The target is cobalt-precorrin-6X reductase.

Target sequence: MTTRILLLGGITEALAIARRLGPQHVYSLAGIGRVPQDLQCQVRVGGFGGAEGLASYLREAGITLLIDATHPYAAQISRNAASAAHSAGIPCWALRRPAWQAQAGDDWREVEDWAGLIEALKPFRRPLFTLGREPLQHLDEIPPEQFWTLRALEACPGNERCEVIGARGPFHIEDERALFQRRQIDVLISKNSGSVATEPKLEVARELGVPVLVLKRPALPEVDRTFDSMPELAAALDL

Starting binder: MTREELIRLAYLLIRRMRRAFDDGDGEAFLRAFRAELLVIRELRRRARSEREREAVRRVVRRQWEEVGDYFAQTPEGEI

Modelled complex:
Amino acid sequence: MTTRILLLGGITEALAIARRLGPQHVYSLAGIGRVPQDLQCQVRVGGFGGAEGLASYLREAGITLLIDATHPYAAQISRNAASAAHSAGIPCWALRRPAWQAQAGDDWREVEDWAGLIEALKPFRRPLFTLGREPLQHLDEIPPEQFWTLRALEACPGNERCEVIGARGPFHIEDERALFQRRQIDVLISKNSGSVATEPKLEVARELGVPVLVLKRPALPEVDRTFDSMPELAAALDL
Amino acid sequence: MTREELIRLAYLLIRRMRRAFDDGDGEAFLRAFRAELLVIRELRRRARSEREREAVRRVVRRQWEEVGDYFAQTPEGEI
Repeated sequence: MTTRILLLGGITEALAIARRLGPQHVYSLAGIGRVPQDLQCQVRVGGFGGAEGLASYLREAGITLLIDATHPYAAQISRNAASAAHSAGIPCWALRRPAWQAQAGDDWREVEDWAGLIEALKPFRRPLFTLGREPLQHLDEIPPEQFWTLRALEACPGNERCEVIGARGPFHIEDERALFQRRQIDVLISKNSGSVATEPKLEVARELGVPVLVLKRPALPEVDRTFDSMPELAAALDL
Repeated sequence: MTREELIRLAYLLIRRMRRAFDDGDGEAFLRAFRAELLVIRELRRRARSEREREAVRRVVRRQWEEVGDYFAQTPEGEI
């Protein structure tokens, strides 16, 4: 049986693997952002219809290995991947970027969900949200004593208590420092993504003594093999 | 539109987002998402009781459960 990989992507490391895959393999994306145009492998855009739809796809497309290289916070997609691979009788591997670790001088405070985040925010006045588009659903919840700065891939209109800035990584420490200082940021809200591209915000928070509210990583399913890095995964695939 | 009609519209928009995602139609997804933001804003503006505010929170939870992970899949999904 010829090896045919379905690679679920969405992070830089996944694209790096996808660029090394031959034409028999499939790289899958949500399609809400940019879709790469320069790959040799097939690019598939969109969802599969949950775990059942993904299992059907795995069987129908003759996929022999499912690789979950989605973001560490994409818990439902990761659960669907593990479930679908099991149902289809094929192995599931995962590329799981290591979490950042707090260092001396960090003031990290873990929160589990939006309600916990809002409670933890009460002592602060000028939070910087680096959660992408999720906070856009909450613009009418801003207390009168706070001003929210939301960072997302595309700028959009805020309101009198909120600015939405557009930015795309990689981020540089000098620009992050300027952002914190110009906006008088007194708390940073972040996922623990482990991404090198966005790590400078944590370095600046440490430098300036700004607390970080860290959204706890979701639990992820057991899979047949896990890899911490693109090079380790590439080696396992003989790439 | 009444509050009840707006609630029904909010859930309809969630279903449209999920369908647009399954169809690979990112433009339709973003249109439904933006419409949902406007509906949620209006529902919050009208809310007068904790029961009404909780109904809006349920809509937001449902949206996140159905399509929240899809935002994490952008190529530069970290900010």

All structures and binding outcomes described here were computed rather than measured.

## Variant 1

Per the model, binding after A72M/T74S/G77A/I79V moved upward from the starting design. Met72 reached beyond the target's Ala74 to its His71, Tyr73 and Lys191, and Ala77 added packing on His71. Ser74 traded target Leu153 for Ile32, while Val79 stayed against target Thr130, Arg151 and Ala152. Fuller packing around His71 probably helped, though no edit was isolated. This became the running best.

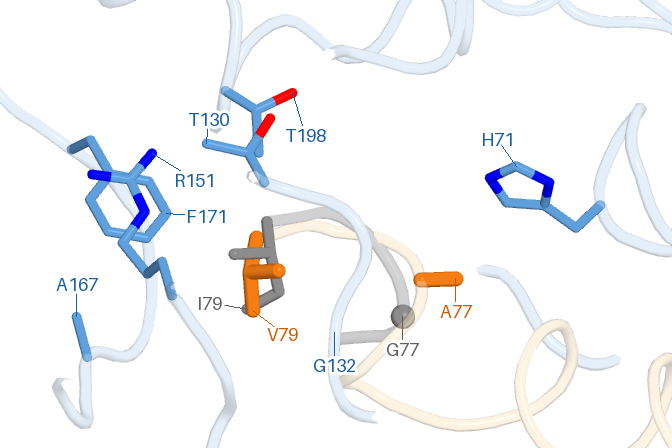
I79V and G77A near target His71, Thr130 and Arg151, with old side chains gray, new ones orange and target residues blue. In every panel, a dashed line is a polar contact in that particular model; the text follows the consensus of the predictions, so the two can differ.

## Variant 2

For predicted binding, R41E was harmful. Arg41, on the binder's second helix, had only grazed target Asp140, and the glutamate found no lasting partner. An acid is probably unwelcome near the target's Asp140 and Glu141.

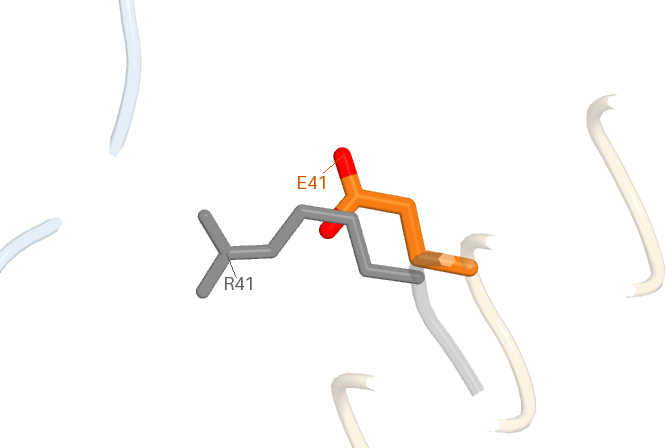
R41E, with no target residue close enough to draw.

## Variant 3

When R34Q/E76R/E78A/V79A was introduced into the running best, predicted binding was greatly weakened. No reliable pose emerged. The binder's tail had paired Glu76 with target Arg133 and Glu78 with target Arg97, so removing both acids plausibly cost it two anchors.

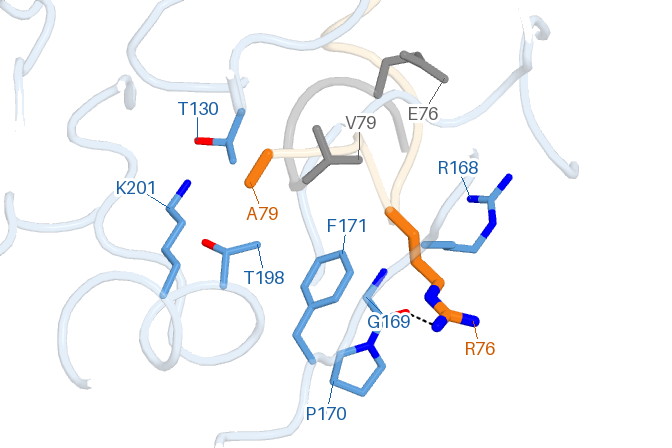
V79A and E76R near target Thr130, Arg168 and Lys201.

## Variant 4

The F21S/G24Q/G26L/R44Y variant showed much poorer predicted binding. Ser21 lost the phenylalanine's packing on target Ala30 and Gly47, along with the backbone hydrogen bond to Gly47. Tyr44 still lay against the target's acidic patch, but without the arginine's salt bridge to Glu141 or its bond to the Gln137 backbone. New packing by binder Gln24 and Leu26 apparently could not compensate.

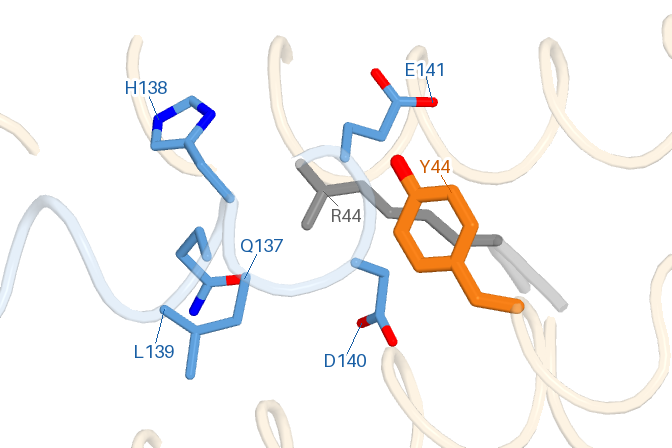
R44Y beside target Gln137, Asp140 and Glu141.

## Variant 5

Relative to the running best, G24A/R34P/M72I/E76S made the modelled interaction far weaker. The binder could not be placed with confidence. Serine cannot reproduce Glu76's salt bridge to target Arg133, isoleucine lacks Met72's reach, and proline may have distorted the binder's second helix.

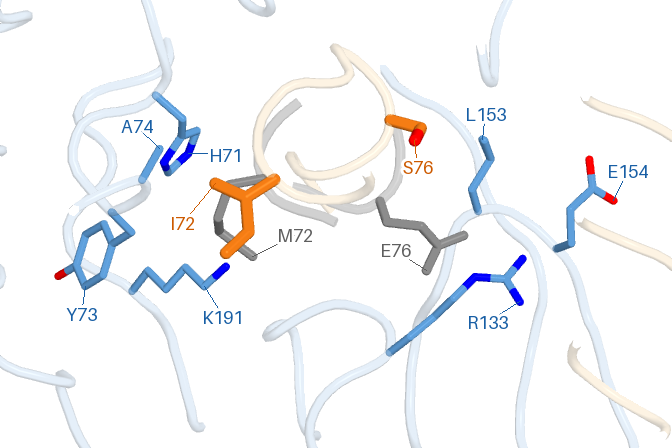
M72I and E76S near target His71, Tyr73 and Arg133.

## Variant 6

Computationally, the binder carrying D22F/E76K/E78K/V79I bound very unfavorably compared with the running best. Its pose was uncertain, but lysines now replaced the two glutamates that had paired with target Arg133 and Arg97, likely turning attraction into repulsion.

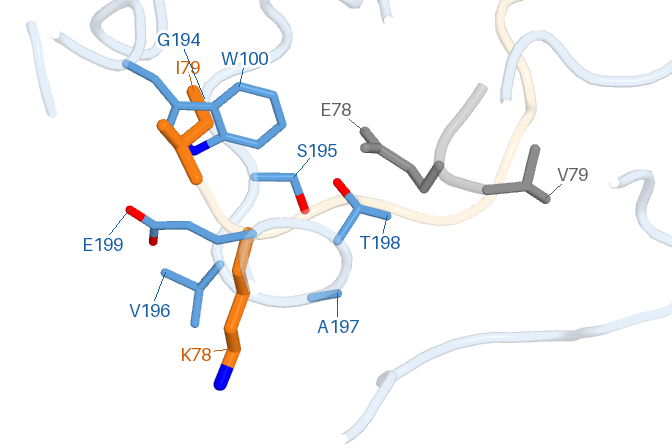
V79I and E78K, laid onto the earlier design's pose, near target Ser195, Thr198 and Glu199.

## Variant 7

Per the model, binding after D22P/R44K/Q63R/F71L fell far below the running best. There was no dependable complex to inspect. Proline, which lacks an amide hydrogen, may have upset the backbone bond between binder Asp22 and target Gly47. The edits also replaced binder Arg44 and Gln63, both hydrogen-bond partners of target Gln137.

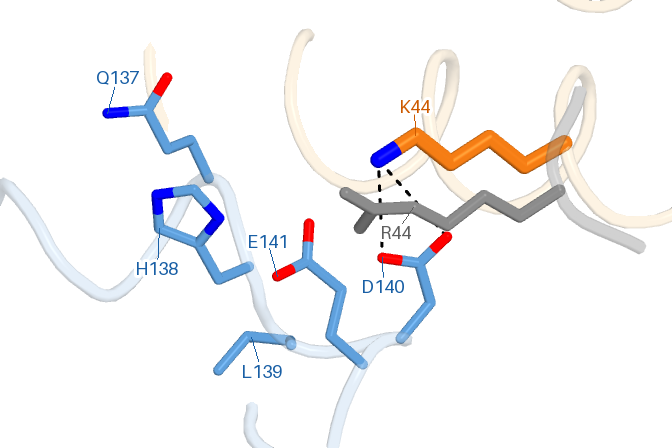
R44K beside target Gln137, Asp140 and Glu141.

## Variant 8

For predicted binding, D22E/Y70E/Q73E/A77Y was very harmful. Binder Tyr70 had covered target Ala30 and Ile32, and Gln73 had bonded to the backbone of target Gly9. The glutamates replacing them only skimmed the surface, perhaps because charge suits this nonpolar patch poorly. Tyr77 lay on target Leu153 instead of His71, and binder Arg44 lost its salt bridge, suggesting that the whole binder had shifted.

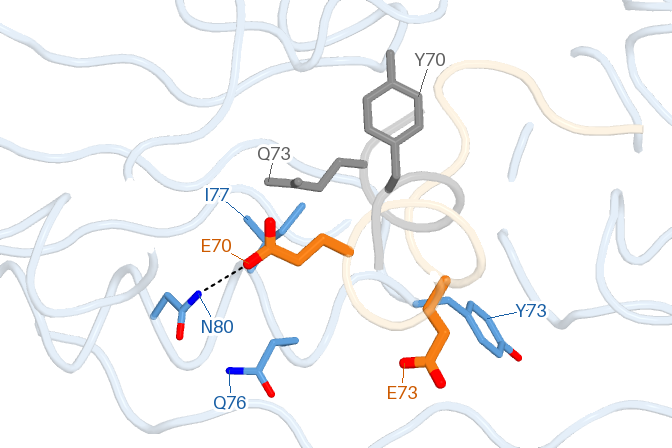
Q73E and Y70E, with the old binder laid onto the new pose, near target Tyr73, Ile77 and Asn80.

## Variant 9

When D22N/I40N/M72E/P75Y was introduced, predicted binding was weakened. Glu72 gained a salt bridge to target Lys191 but gave up the methionine's contact with His71. Tyr75 sat on target Ile11 and Leu15, whereas the proline had rested on Leu153, and binder Glu76 lost its bond to the backbone of target Arg133. The rearranged tail may have cost more than the new contacts returned.

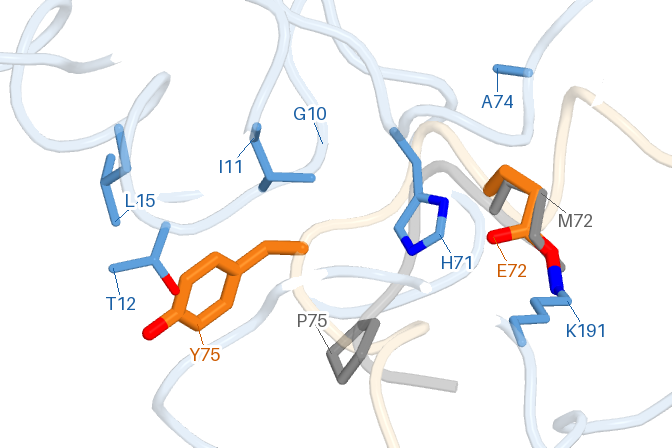
M72E and P75Y near target Ile11, Leu15 and Lys191.

## Variant 10

The F21Y/G26A/A55E/V60I variant showed better predicted binding. Tyr21 kept the backbone bond to target Gly47 and packed against Gly46 and Gly47, glycines that leave room for a flat ring. Ile60 extended the valine's contact with target Gln137 to His138, and binder Ile40 and Trp64 gained contacts with Gln137. Ala26 merely brushed the target, and Glu55 had no steady partner. A snugger fit around Gln137 may explain the gain. All four edits entered the running best.

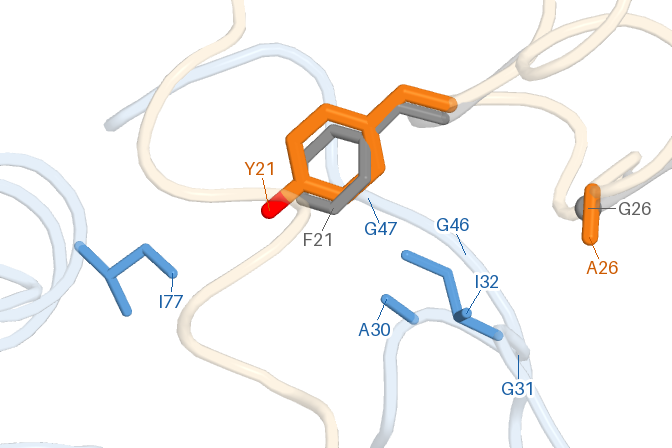
F21Y and G26A near target Gly31, Ile32, Gly46 and Gly47.

## Variant 11

Relative to the new running best, S74K made the modelled interaction weaker. The serine had tucked against target Ile32, while the lysine lay on Leu153. Binder Pro75 lost its own contact with that leucine, and Glu76 came off target Gly132, so the long side chain seems to have unsettled its neighbors.

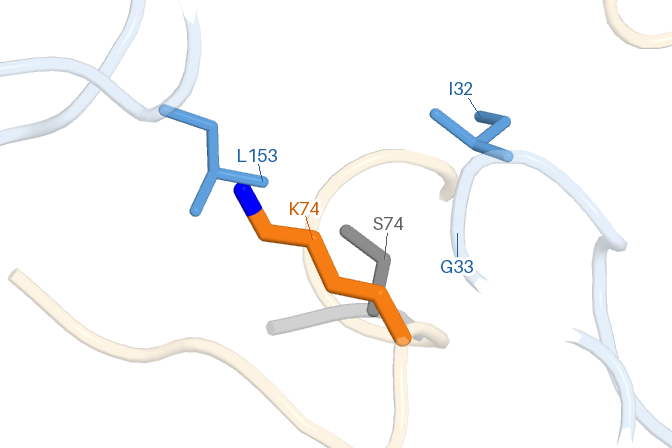
S74K near target Ile32, Gly33 and Leu153.

## Variant 12

Computationally, the binder carrying A77Q bound unfavorably compared with the running best. Glutamine touched target His71 as alanine had, but the tail lost hydrogen bonds from Glu76 to target Leu153 and from Val79 to target Thr198. The extra bulk probably kept the tail from seating fully.

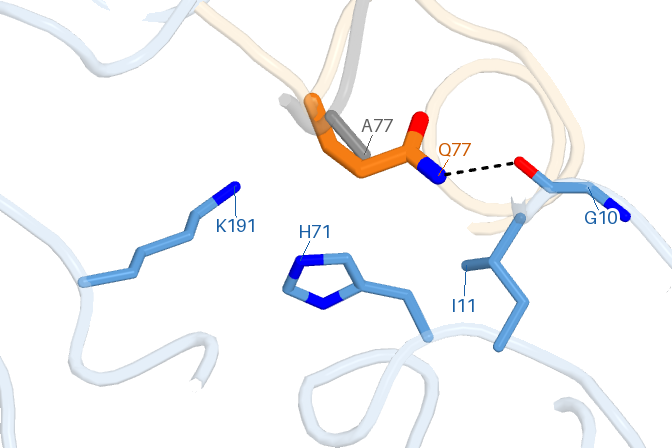
A77Q near target Ile11, His71 and Lys191.

## Variant 13

Per the model, binding after Y21Q/F33H/Y70L/M72W moved sharply downward. No convincing pose remained. Three binder rings were replaced at once: Tyr21 on target Gly46 and Gly47, Phe33 on target Arg133, and Tyr70 on target Ala30 and Ile32. Tryptophan may also have been too bulky for the methionine's site.

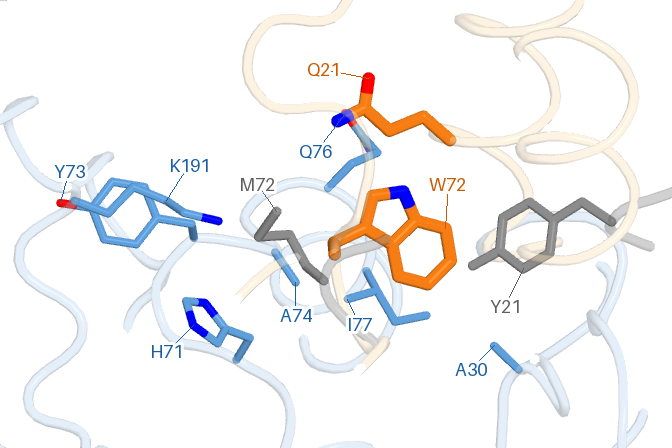
M72W and Y21Q near target Ala30, His71 and Tyr73.

## Variant 14

For predicted binding, G24L/A26N/D69V/Q73W was severely harmful. The new contacts could not be trusted, but binder Asp69 had accepted hydrogen bonds from the backbone of target Gln76 and Ile77, near the start of a helix. Aspartate suits such exposed amides and valine cannot cap them, which plausibly contributed.

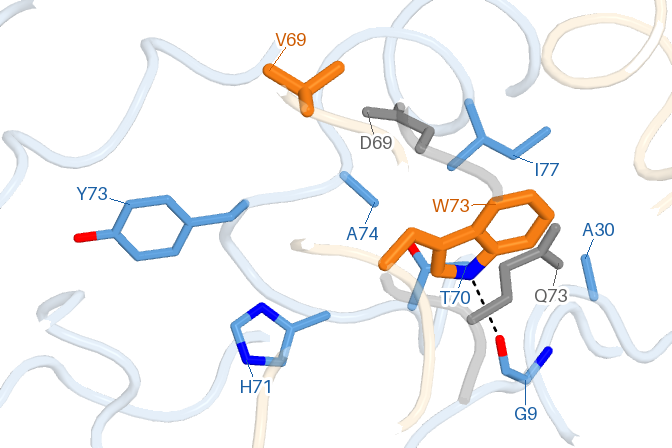
Q73W and D69V near target Gly9, Ala30, Ala74 and Ile77.

## Variant 15

When I40R/F71Y/Q73A/E78L was introduced, predicted binding was greatly weakened. The binder found no well-defined position. Leucine cannot replace Glu78's salt bridge to target Arg97 or its hydrogen bond to Ser193, and alanine likely gave up much of Gln73's packing on target Ala30 and Ile77.

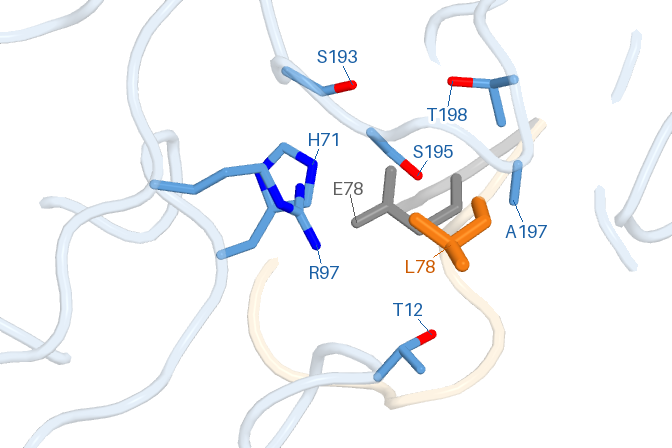
E78L near target His71, Arg97 and Ser193.

## Variant 16

The R18H/A26V/D69F/A77R variant showed far poorer predicted binding. Without a credible pose the cause is uncertain, but the binder again lost its helix-capping Asp69, and arginine went into position 77, where glutamine had already seemed too large.

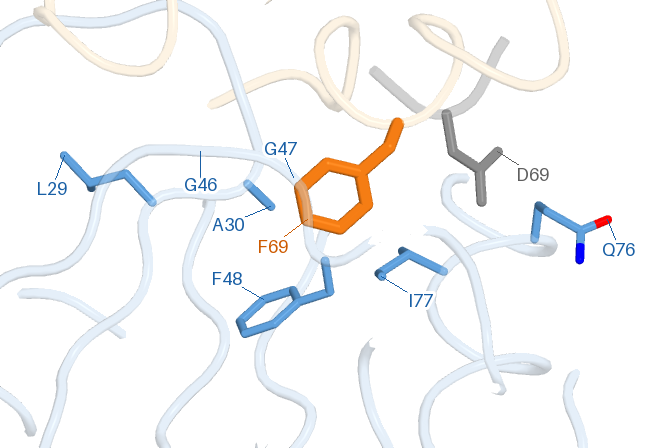
D69F near target Phe48, Gln76 and Ile77.

## Variant 17

Relative to the running best, E36Q made the modelled interaction stronger. Glu36 had only grazed target Gln137, and the glutamine made no lasting contact, so local packing does not explain the gain. Removing a negative charge may have eased the approach to the target's acidic patch. Elsewhere, the backbone of binder Ala77 gained a hydrogen bond to target Lys191. The edit was kept.

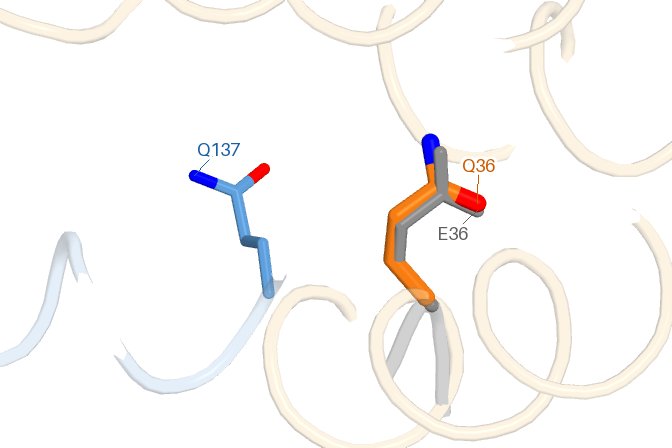
E36Q beside target Gln137.

## The resulting design

Variant 17 was the best overall and was predicted to bind far better than the start. It carried F21Y/G26A/E36Q/A55E/V60I/A72M/T74S/G77A/I79V.

Final binder: MTREELIRLAYLLIRRMRRAYDDGDAEAFLRAFRAQLLVIRELRRRARSEREREEVRRVIRRQWEEVGDYFMQSPEAEV

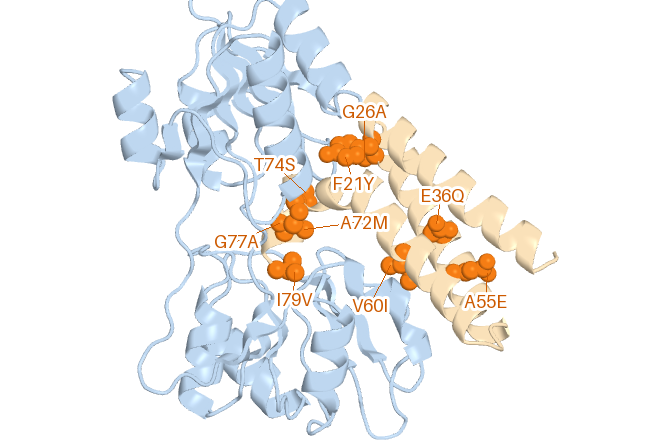
The whole final complex, with the target pale blue, the binder pale orange and side chains that differ from the start as orange spheres.

## What this target wants

The predictions favored an acidic binder tail, with Glu76 meeting target Arg133, Glu78 meeting target Arg97, and Val79 packing on target Thr130, Arg151 and Ala152. On the third helix they favored Asp69 to cap a target helix, aromatic Tyr70 and Phe71 against target Ile32, flexible Met72 beside target His71, and neutral Gln73 by target Ala30 and Ile77. An aromatic residue at binder position 21 suited target Gly46 and Gly47. Arg44 suited target Asp140 and Glu141, while the binder's Leu37, Gln63 and Trp64 gathered around target Gln137. Most of these preferences are inferred from contacts and grouped edits.

The single edits gave firmer guidance. The predictions favored small residues at binder positions 74 and 77, and arginine at 41 and glutamine at 36 over glutamate. Taken together, they argued against crowding the tail, removing or reversing its charges, stripping the interface of aromatic rings, and placing acids on the second helix near the target's own.